# Designing a minibinder against an archaeal pyruvate:ferredoxin oxidoreductase core domain-containing protein

The target is a pyruvate:ferredoxin oxidoreductase core domain-containing protein from Archaea.

Target sequence: MPRMDEETQTTLVRRLCDKIRKNKEKITRSEEFLLEDADVVIIAYGTPARSARAAVRAARKRGVKAGLLRLITLWPFPENVVKKVAKKAKHIVVCEMNYGQMVKEVMRYCTEDKISFLPKLGEYPPTIDEILQVITQK

Starting binder: GIDDYNYMNRFIDRLLRTMSEEEAIAAFAAEFERLAAENGGEVDEDFREMYEDYREDLALDFLAMELAQ

Predicted complex (target, then binder):
């Protein structure tokens, strides 16, 4: 039986959702996970973001300073937060389930040599192992 | 483990397409309980972490669907 459903965690997520709902036009629609000290940052939205979070945790257990910038929606694109991540991170991994809609936007703010693109075409998002392999090679 | 994460990703995708957020939260909790039982009934720290992560992700996914209309 899961026993991880603490009121404090539920309250924090609810506050984020409420804040975004109340401020749809004014607020950046992204979530930052372990970005403050991250050397390698995954940028993802949609289903890949769930795999990416787990891969970040797995990388951290192996001593790799990974973080996740989750875009809650791709549009409107959160230029300011992506610019900040692009300047600070040593490497960026872009995960998406298409031929590069998001990676084209990310490339406006950093050079190609800083980006690894991990596309996953098909029915399933990238696996945690696939993402972790890319993160740990950096 | 990793197989549980991948399974729950597919499970969550199905919930997002087929029911309301309230219904999805209940279904998600029930499926996690089922998985805990399959793992011998003991919930280790990694399994607790997965539950908390995916519960947070579920809320964010419903918000994303709402914002995309």
């Amino acid at each position: 039986m899961p026993r991880m459903d603490e009121e404090t965690q539920t309250t924090l997520v609810r506050r984020l959702c409420d804040k975004i709902r109340k401020n749809k036009e004014k607020i950046t629609r992204s979530e930052e996970f372990l970005l403050e000290d991250a050397d390698v940052v995954i940028i993802a939205y949609g289903t890949p973001a769930r795999s990416a979070r787990a891969a970040v945790r797995a990388a951290r257990k192996r001593g790799v300073k990974a973080g996740l910038l989750r875009l809650i929606t791709l549009w409107p694109f959160p230029e300011n937060v992506v610019k900040k991540v692009a300047k600070k991170a040593k490497h960026i991994v872009v995960c998406e389930m298409n031929y590069g809609q998001m990676v084209k936007e990310v490339m406006r703010y950093c050079t190609e040599d800083k980006i690894s693109f991990l596309p996953k075409l098909g029915e399933y998002p990238p696996t945690i192992d696939e993402i972790l392999q890319v993160i740990t090679q950096k | 483990g990793i197989d549980d994460y991948n399974y729950m990703n597919r499970f969550i995708d199905r919930l997002l397409r087929t029911m309301s957020e309230e219904e999805a939260i209940a279904a998600f909790a029930a499926e996690f309980e089922r998985l805990a039982a399959e793992n011998g009934g003991e919930v280790d720290e990694d399994f607790r972490e997965m539950y908390e992560d995916y519960r947070e992700d579920l809320a964010l996914d419903f918000l994303a669907m709402e914002l995309a209309q």

All structures and binding effects here are computed rather than measured, so experiments could tell a different story.

## Trial 1: A36S

The starting design is the current lead, and A36S adds a hydroxyl to its Ala36, a helix 2 residue with no stable target contact. Predicted binding is about the same. The pose shifts, but the serine finds no steady partner either, so Ala36 stays.

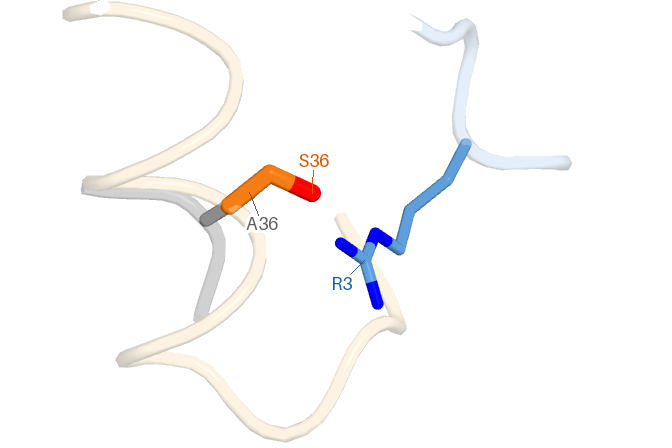
A36S near target Arg3, with the old binder laid onto the new pose, the old side chain gray, the new one orange and target residues blue. Throughout, dashed lines are the polar contacts of just the one model drawn; the discussion ignores those that don't recur across predictions.

## Trial 2: L67R

Near the end of binder helix 3, Leu67 rests against target Lys24, Arg29 and Thr73. L67R puts a long, positive side chain there, and predicted binding is essentially unchanged. In a shifted pose, the arginine hydrogen-bonds to target Thr73 and the backbone of Lys24, Ile27 and Thr28. These bonds may only make up for the leucine's lost packing, and the mutation is not kept.

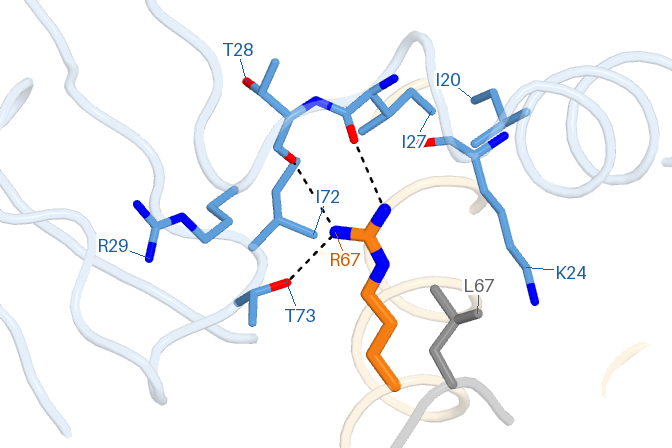
L67R with target Lys24, Ile27, Thr28, Arg29 and Thr73.

## Trial 3: A36E

A36E places a negative charge at binder Ala36, which has no regular partner on the target. The variant is predicted to bind about as well as the current lead. Like serine, glutamate forms no lasting contact, suggesting that this position has little say in binding. Alanine remains.

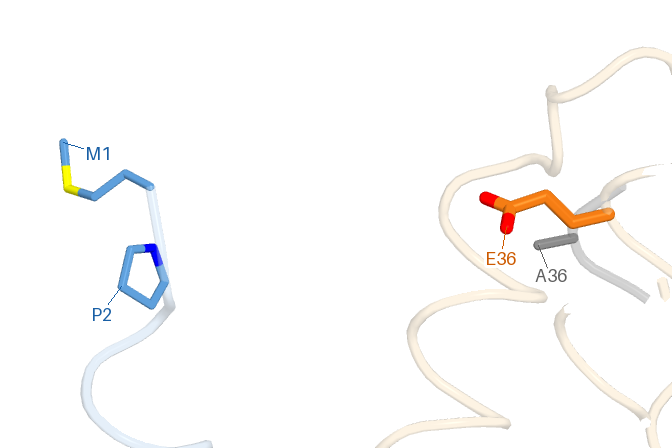
A36E with target Met1 and Pro2.

## Trial 4: E52D

E52D shortens an acid on binder helix 3 that only grazes target Gln9. The predicted effect is negligible. Aspartate brushes the same residue, and such a marginal contact probably makes length unimportant. The current lead keeps Glu52.

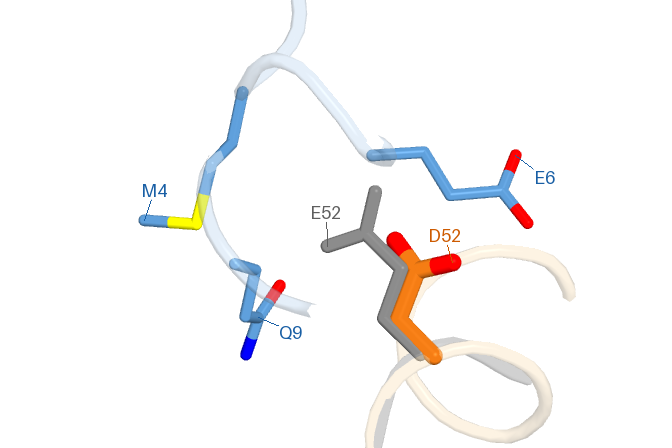
E52D with target Met4, Glu6 and Gln9.

## Trial 5: E56Y

Binder Glu56, on helix 3, touches target Val13 and forms a salt bridge with Arg53, but also sits near the negative charge of target Glu31. With E56Y, the design is predicted to bind better and becomes the current lead.

The tyrosine lies against target Ile20, Glu31 and Arg53 and hydrogen-bonds to Glu31. Turning a repulsion into a hydrogen bond, while adding a ring for packing, plausibly outweighs the lost salt bridge. The pose also shifts: binder Ile25 meets target Thr10, Val13 and Arg14, while binder Asp13 loses its salt bridge to target Arg50.

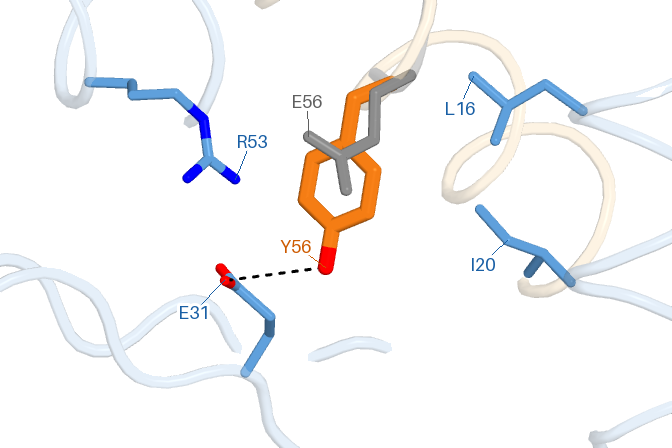
E56Y with target Leu16, Ile20, Glu31 and Arg53, the old binder laid onto the new pose.

## Trial 6: A59D

Ala59 of binder helix 3 nestles against target Leu16, Cys17 and Ile20. A59D puts a carboxylate there, and the variant is predicted to bind worse. Of those neighbours, only Ile20 stays in contact. A charge is probably costly in this nonpolar patch, where it sheds water without gaining a partner. Ala59 is retained.

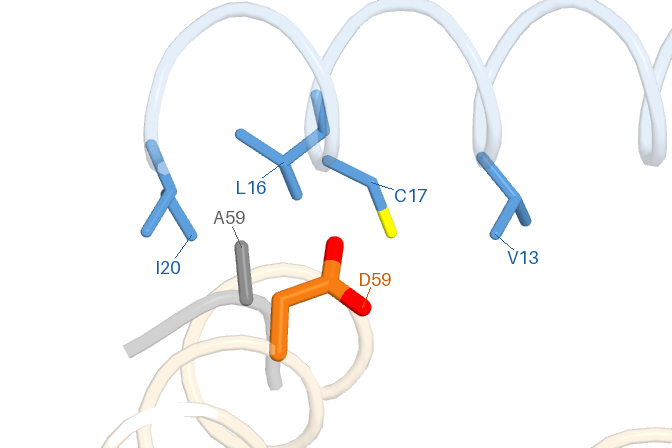
A59D with target Val13, Leu16, Cys17 and Ile20.

## Trial 7: Y56A and D57Q

Two neighbours on binder helix 3 change together. Y56A removes the ring that contacts target Ile20, Glu31 and Arg53. D57Q neutralizes an aspartate that touches target Arg50 and forms salt bridges with Arg53 and Arg70.

The pair is predicted to bind far worse, with no reliable placement of the binder, and is dropped. Lost packing and lost charge could both contribute, but this trial cannot separate them.

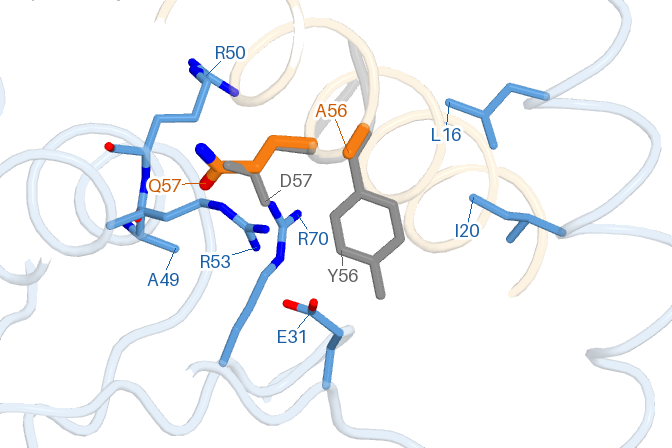
Y56A and D57Q with target Ile20, Glu31, Arg50, Arg53 and Arg70.

## Trial 8: L63E

L63E swaps a nonpolar side chain for an acid on binder helix 3, where Leu63 contacts target Ile20, Lys24 and Ile27. The result is predicted to bind better and takes over as the current lead, carrying Tyr56 with it.

The pose shifts, and Glu63 forms a salt bridge with target Arg29. Binder Leu67 also regains contact with that arginine, and binder Asp13 recovers its bridge to target Arg50. Some contacts from binder helix 2 disappear. Unlike the aspartate at binder position 59, this acid finds a positive partner, which likely explains the difference.

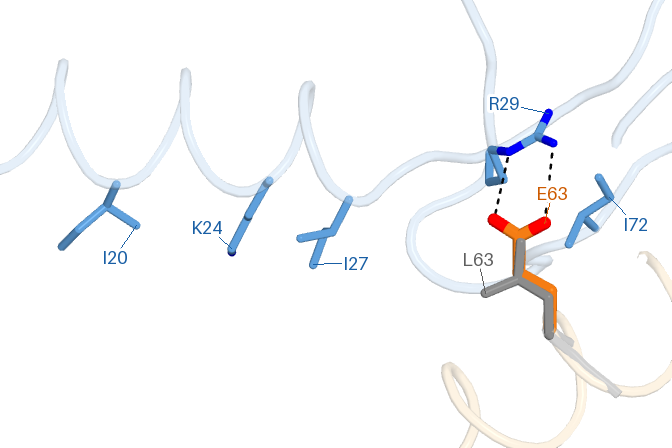
L63E with target Ile20, Lys24, Ile27, Arg29 and Ile72.

## Trial 9: E49R and D53V

On binder helix 3, Glu49 forms salt bridges with target Arg57 and Lys61, while Asp53 bridges to target Arg57 and leans on Arg53. E49R reverses one charge and D53V removes the other.

Predicted binding is far worse, and no dependable pose emerges. This basic stretch of the target probably needs acidic partners, and an incoming arginine could add repulsion, though neither mutation is isolated here. Both acids stay.

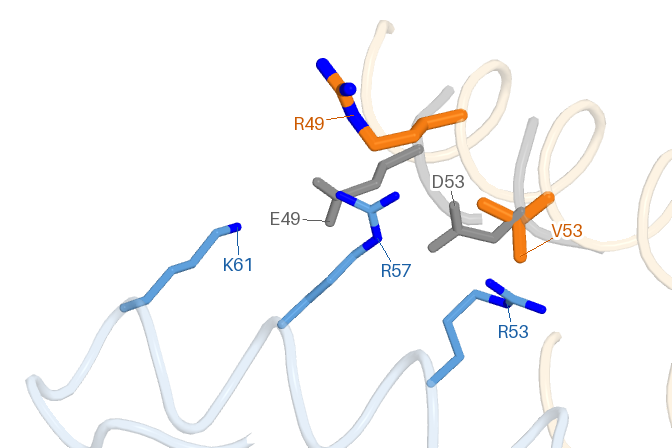
E49R and D53V with target Arg53, Arg57 and Lys61.

## Trial 10: D13V and D61N

Asp13 on binder helix 1 hydrogen-bonds to target Thr47 and pairs with Arg50. Asp61 on binder helix 3 forms salt bridges with target Arg50 and Arg70. D13V and D61N neutralize both.

This variant is predicted to bind far worse and cannot be docked with confidence, so it is discarded. Target Arg50 would lose both its salt bridges at once, a likely cause, although each mutation's share is unresolved.

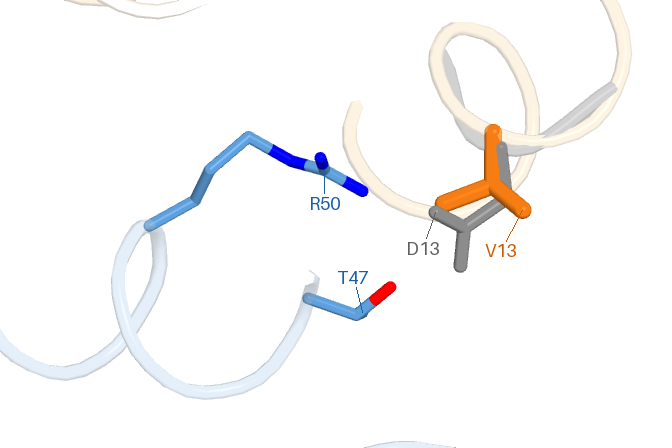
D13V with target Thr47 and Arg50, the variant laid onto the earlier design's pose.

## Trial 11: Y5Q

Y5Q replaces Tyr5 of binder helix 1, whose ring lies against target Ala54 and Ile128. The glutamine version is predicted to bind worse, and Tyr5 stays in the current lead. The new side chain reaches Ile128 but not Ala54. A polar amide may be an awkward neighbour for these nonpolar residues, which need not mean that a ring is required.

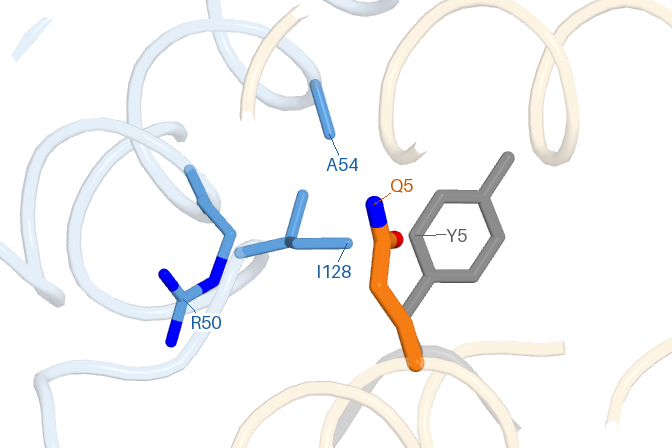
Y5Q with target Arg50, Ala54 and Ile128.

## Trial 12: L60V

Binder Leu60, on helix 3, fits against target Glu31, Arg70 and Ile72. Shortened by L60V, the design is predicted to bind worse and is set aside. Valine touches only Ile72, and contacts from binder Glu49, Tyr56 and Glu63 thin out too. Leucine's extra reach seems to help seat the helix, and β-branched valine is also a poorer helix former.

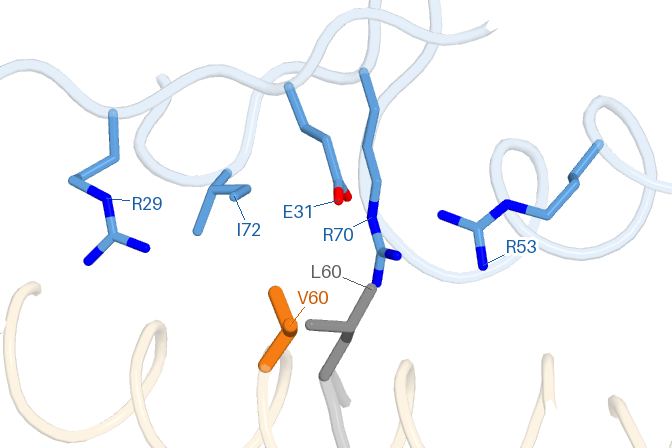
L60V with target Arg29, Glu31, Arg53, Arg70 and Ile72.

## Trial 13: D57N

D57N keeps the size of binder Asp57 but removes its charge. This aspartate sits against target Arg50 and bridges to Arg53 and Arg70. The mutant is predicted to bind far worse, has no trustworthy pose and is rejected. Since asparagine is so close in shape, the charge is very likely what matters. Losing it could also have been enough to explain trial 7.

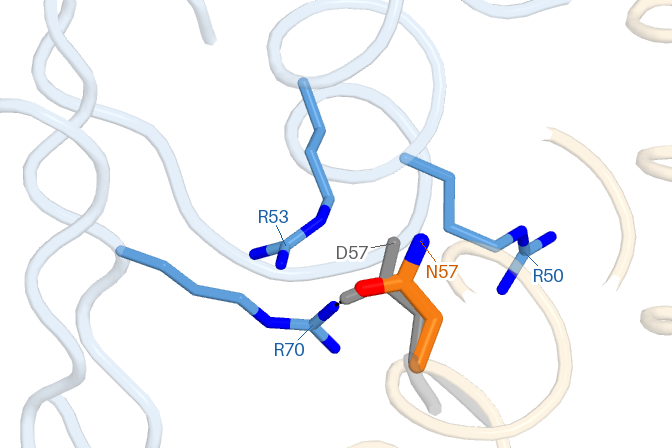
D57N with target Arg50, Arg53 and Arg70.

## Trial 14: Y5G and D46E

Y5G strips away the binder helix 1 side chain that contacts target Ala54 and Ile128. D46E lengthens the helix 3 acid paired with target Lys61. Together they give a design that is predicted to bind better, and both join the current lead.

Gly5 hardly reaches the target, and Glu46 preserves the salt bridge. Binder Ile2 and Asn6 now contact target Ile128, with Asn6 hydrogen-bonding to its backbone. Glycine may let helix 1 settle closer in a way glutamine does not, or the longer acid may pair more comfortably with the lysine. Neither mutation is tested alone, so the credit cannot be assigned.

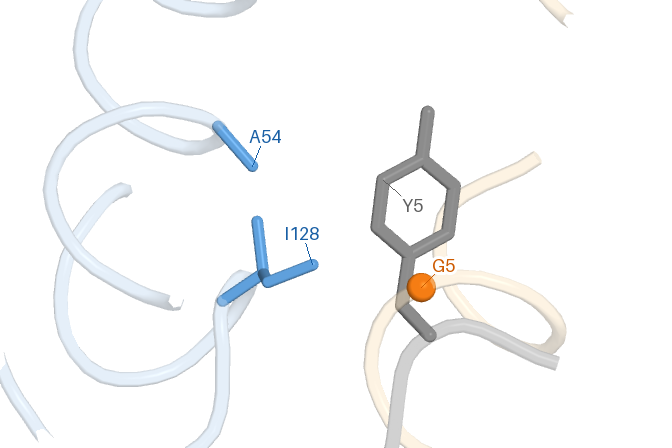
Y5G with target Ala54 and Ile128.

## Trial 15: D53T

Binder Asp53 lies against target Arg53 and Arg57, forming a salt bridge with the latter. D53T substitutes a neutral hydroxyl-bearing side chain, and the design is predicted to bind far worse.

Threonine still touches target Arg53 and hydrogen-bonds to Arg57, but farther along the helix, binder Leu60 and Glu63 lose target Ile72. A hydrogen bond appears to be a poor substitute for the charge pair. Like valine in trial 9, threonine is also β-branched and may strain the helix. Asp53 stays.

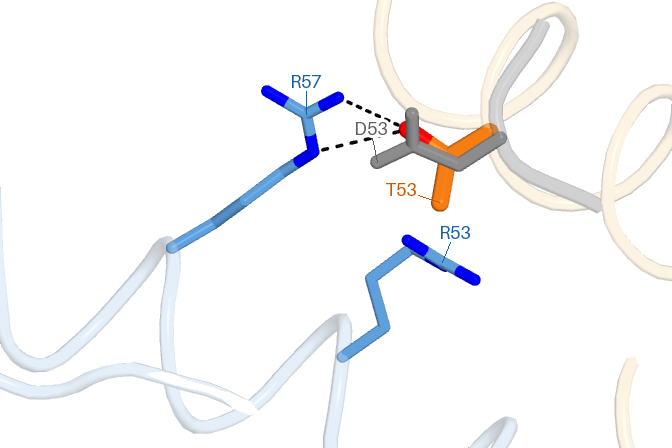
D53T with target Arg53 and Arg57.

## Trial 16: I25E

I25E puts an acid on binder helix 2, where Ile25 no longer has a consistent target contact. The variant is predicted to bind worse and is not carried forward. Glu25 makes no steady contact either, though binder Glu63 loses touch with target Ile72. The contacts offer no clear explanation.

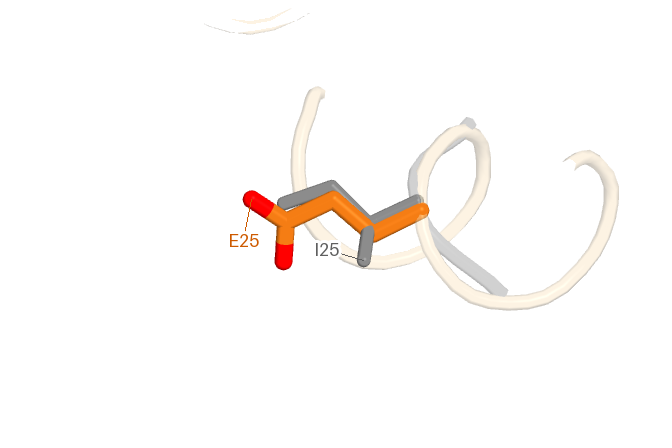
I25E, with no target residue close enough to be drawn.

## Trial 17: D61N

D61N, now on its own, converts binder Asp61 to an amide, removing the charge that pairs with target Arg50 and Arg70. It is predicted to bind far worse, with no convincing pose, so the aspartate remains. Here too, charge seems to matter more than shape. This mutation alone could account for trial 10, leaving the importance of binder Asp13 unsettled.

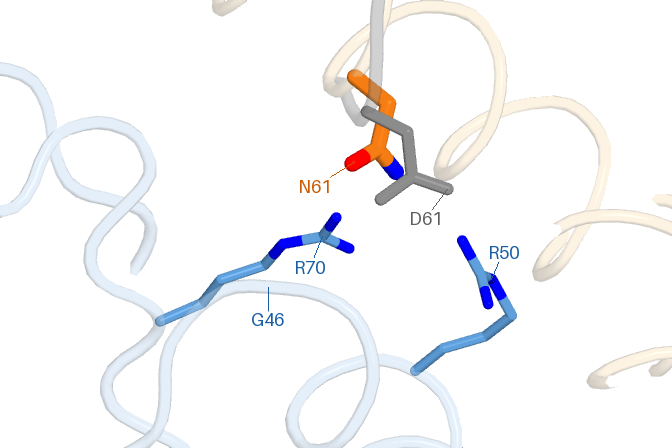
D61N with target Gly46, Arg50 and Arg70.

## What this target wants from a binder

The best design comes from trial 14 and carries Y5G, D46E, E56Y and L63E. It is predicted to bind far better than the starting design, with a confidently modelled interface.

Final binder: GIDDGNYMNRFIDRLLRTMSEEEAIAAFAAEFERLAAENGGEVDEEFREMYEDYRYDLALDFEAMELAQ

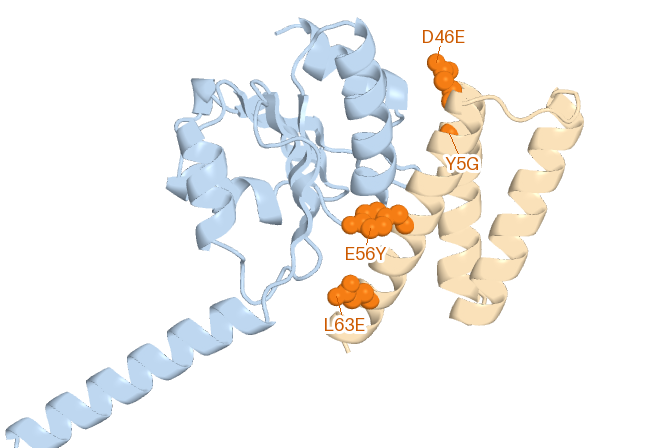
The final complex, with the target pale blue, the binder pale orange and side chains that differ from the start as orange spheres.

Above all, the predictions favor an acidic face on binder helix 3. Asp53, Asp57 and Asp61 engage the target's cluster of Arg50, Arg53, Arg57 and Arg70, and even a similarly sized neutral replacement at any of them brings a large predicted loss. Binder Glu46 and Glu49 extend this face to target Lys61, and Glu63 reaches target Arg29.

Between the acids, the predictions favor tyrosine at binder position 56, hydrogen-bonded to target Glu31, along with alanine at 59 and leucine at 60 for packing. On binder helix 1, Ile2 and Asn6 meet target Ile128 and Asp129, while Asn9 and Asp13 hold target Arg50, though none is tested alone. Glycine at binder position 5 is favored in combination with Glu46, and positions 36, 52 and 67 tolerate the substitutions tried.

The changes to avoid, by these predictions, are neutralizing the central aspartates, shortening Leu60, placing glutamine at binder position 5 and adding acids at 25 or 59. Negative charge appears to help where it meets a target arginine or lysine, and to hurt beside target Glu31 or against a nonpolar patch.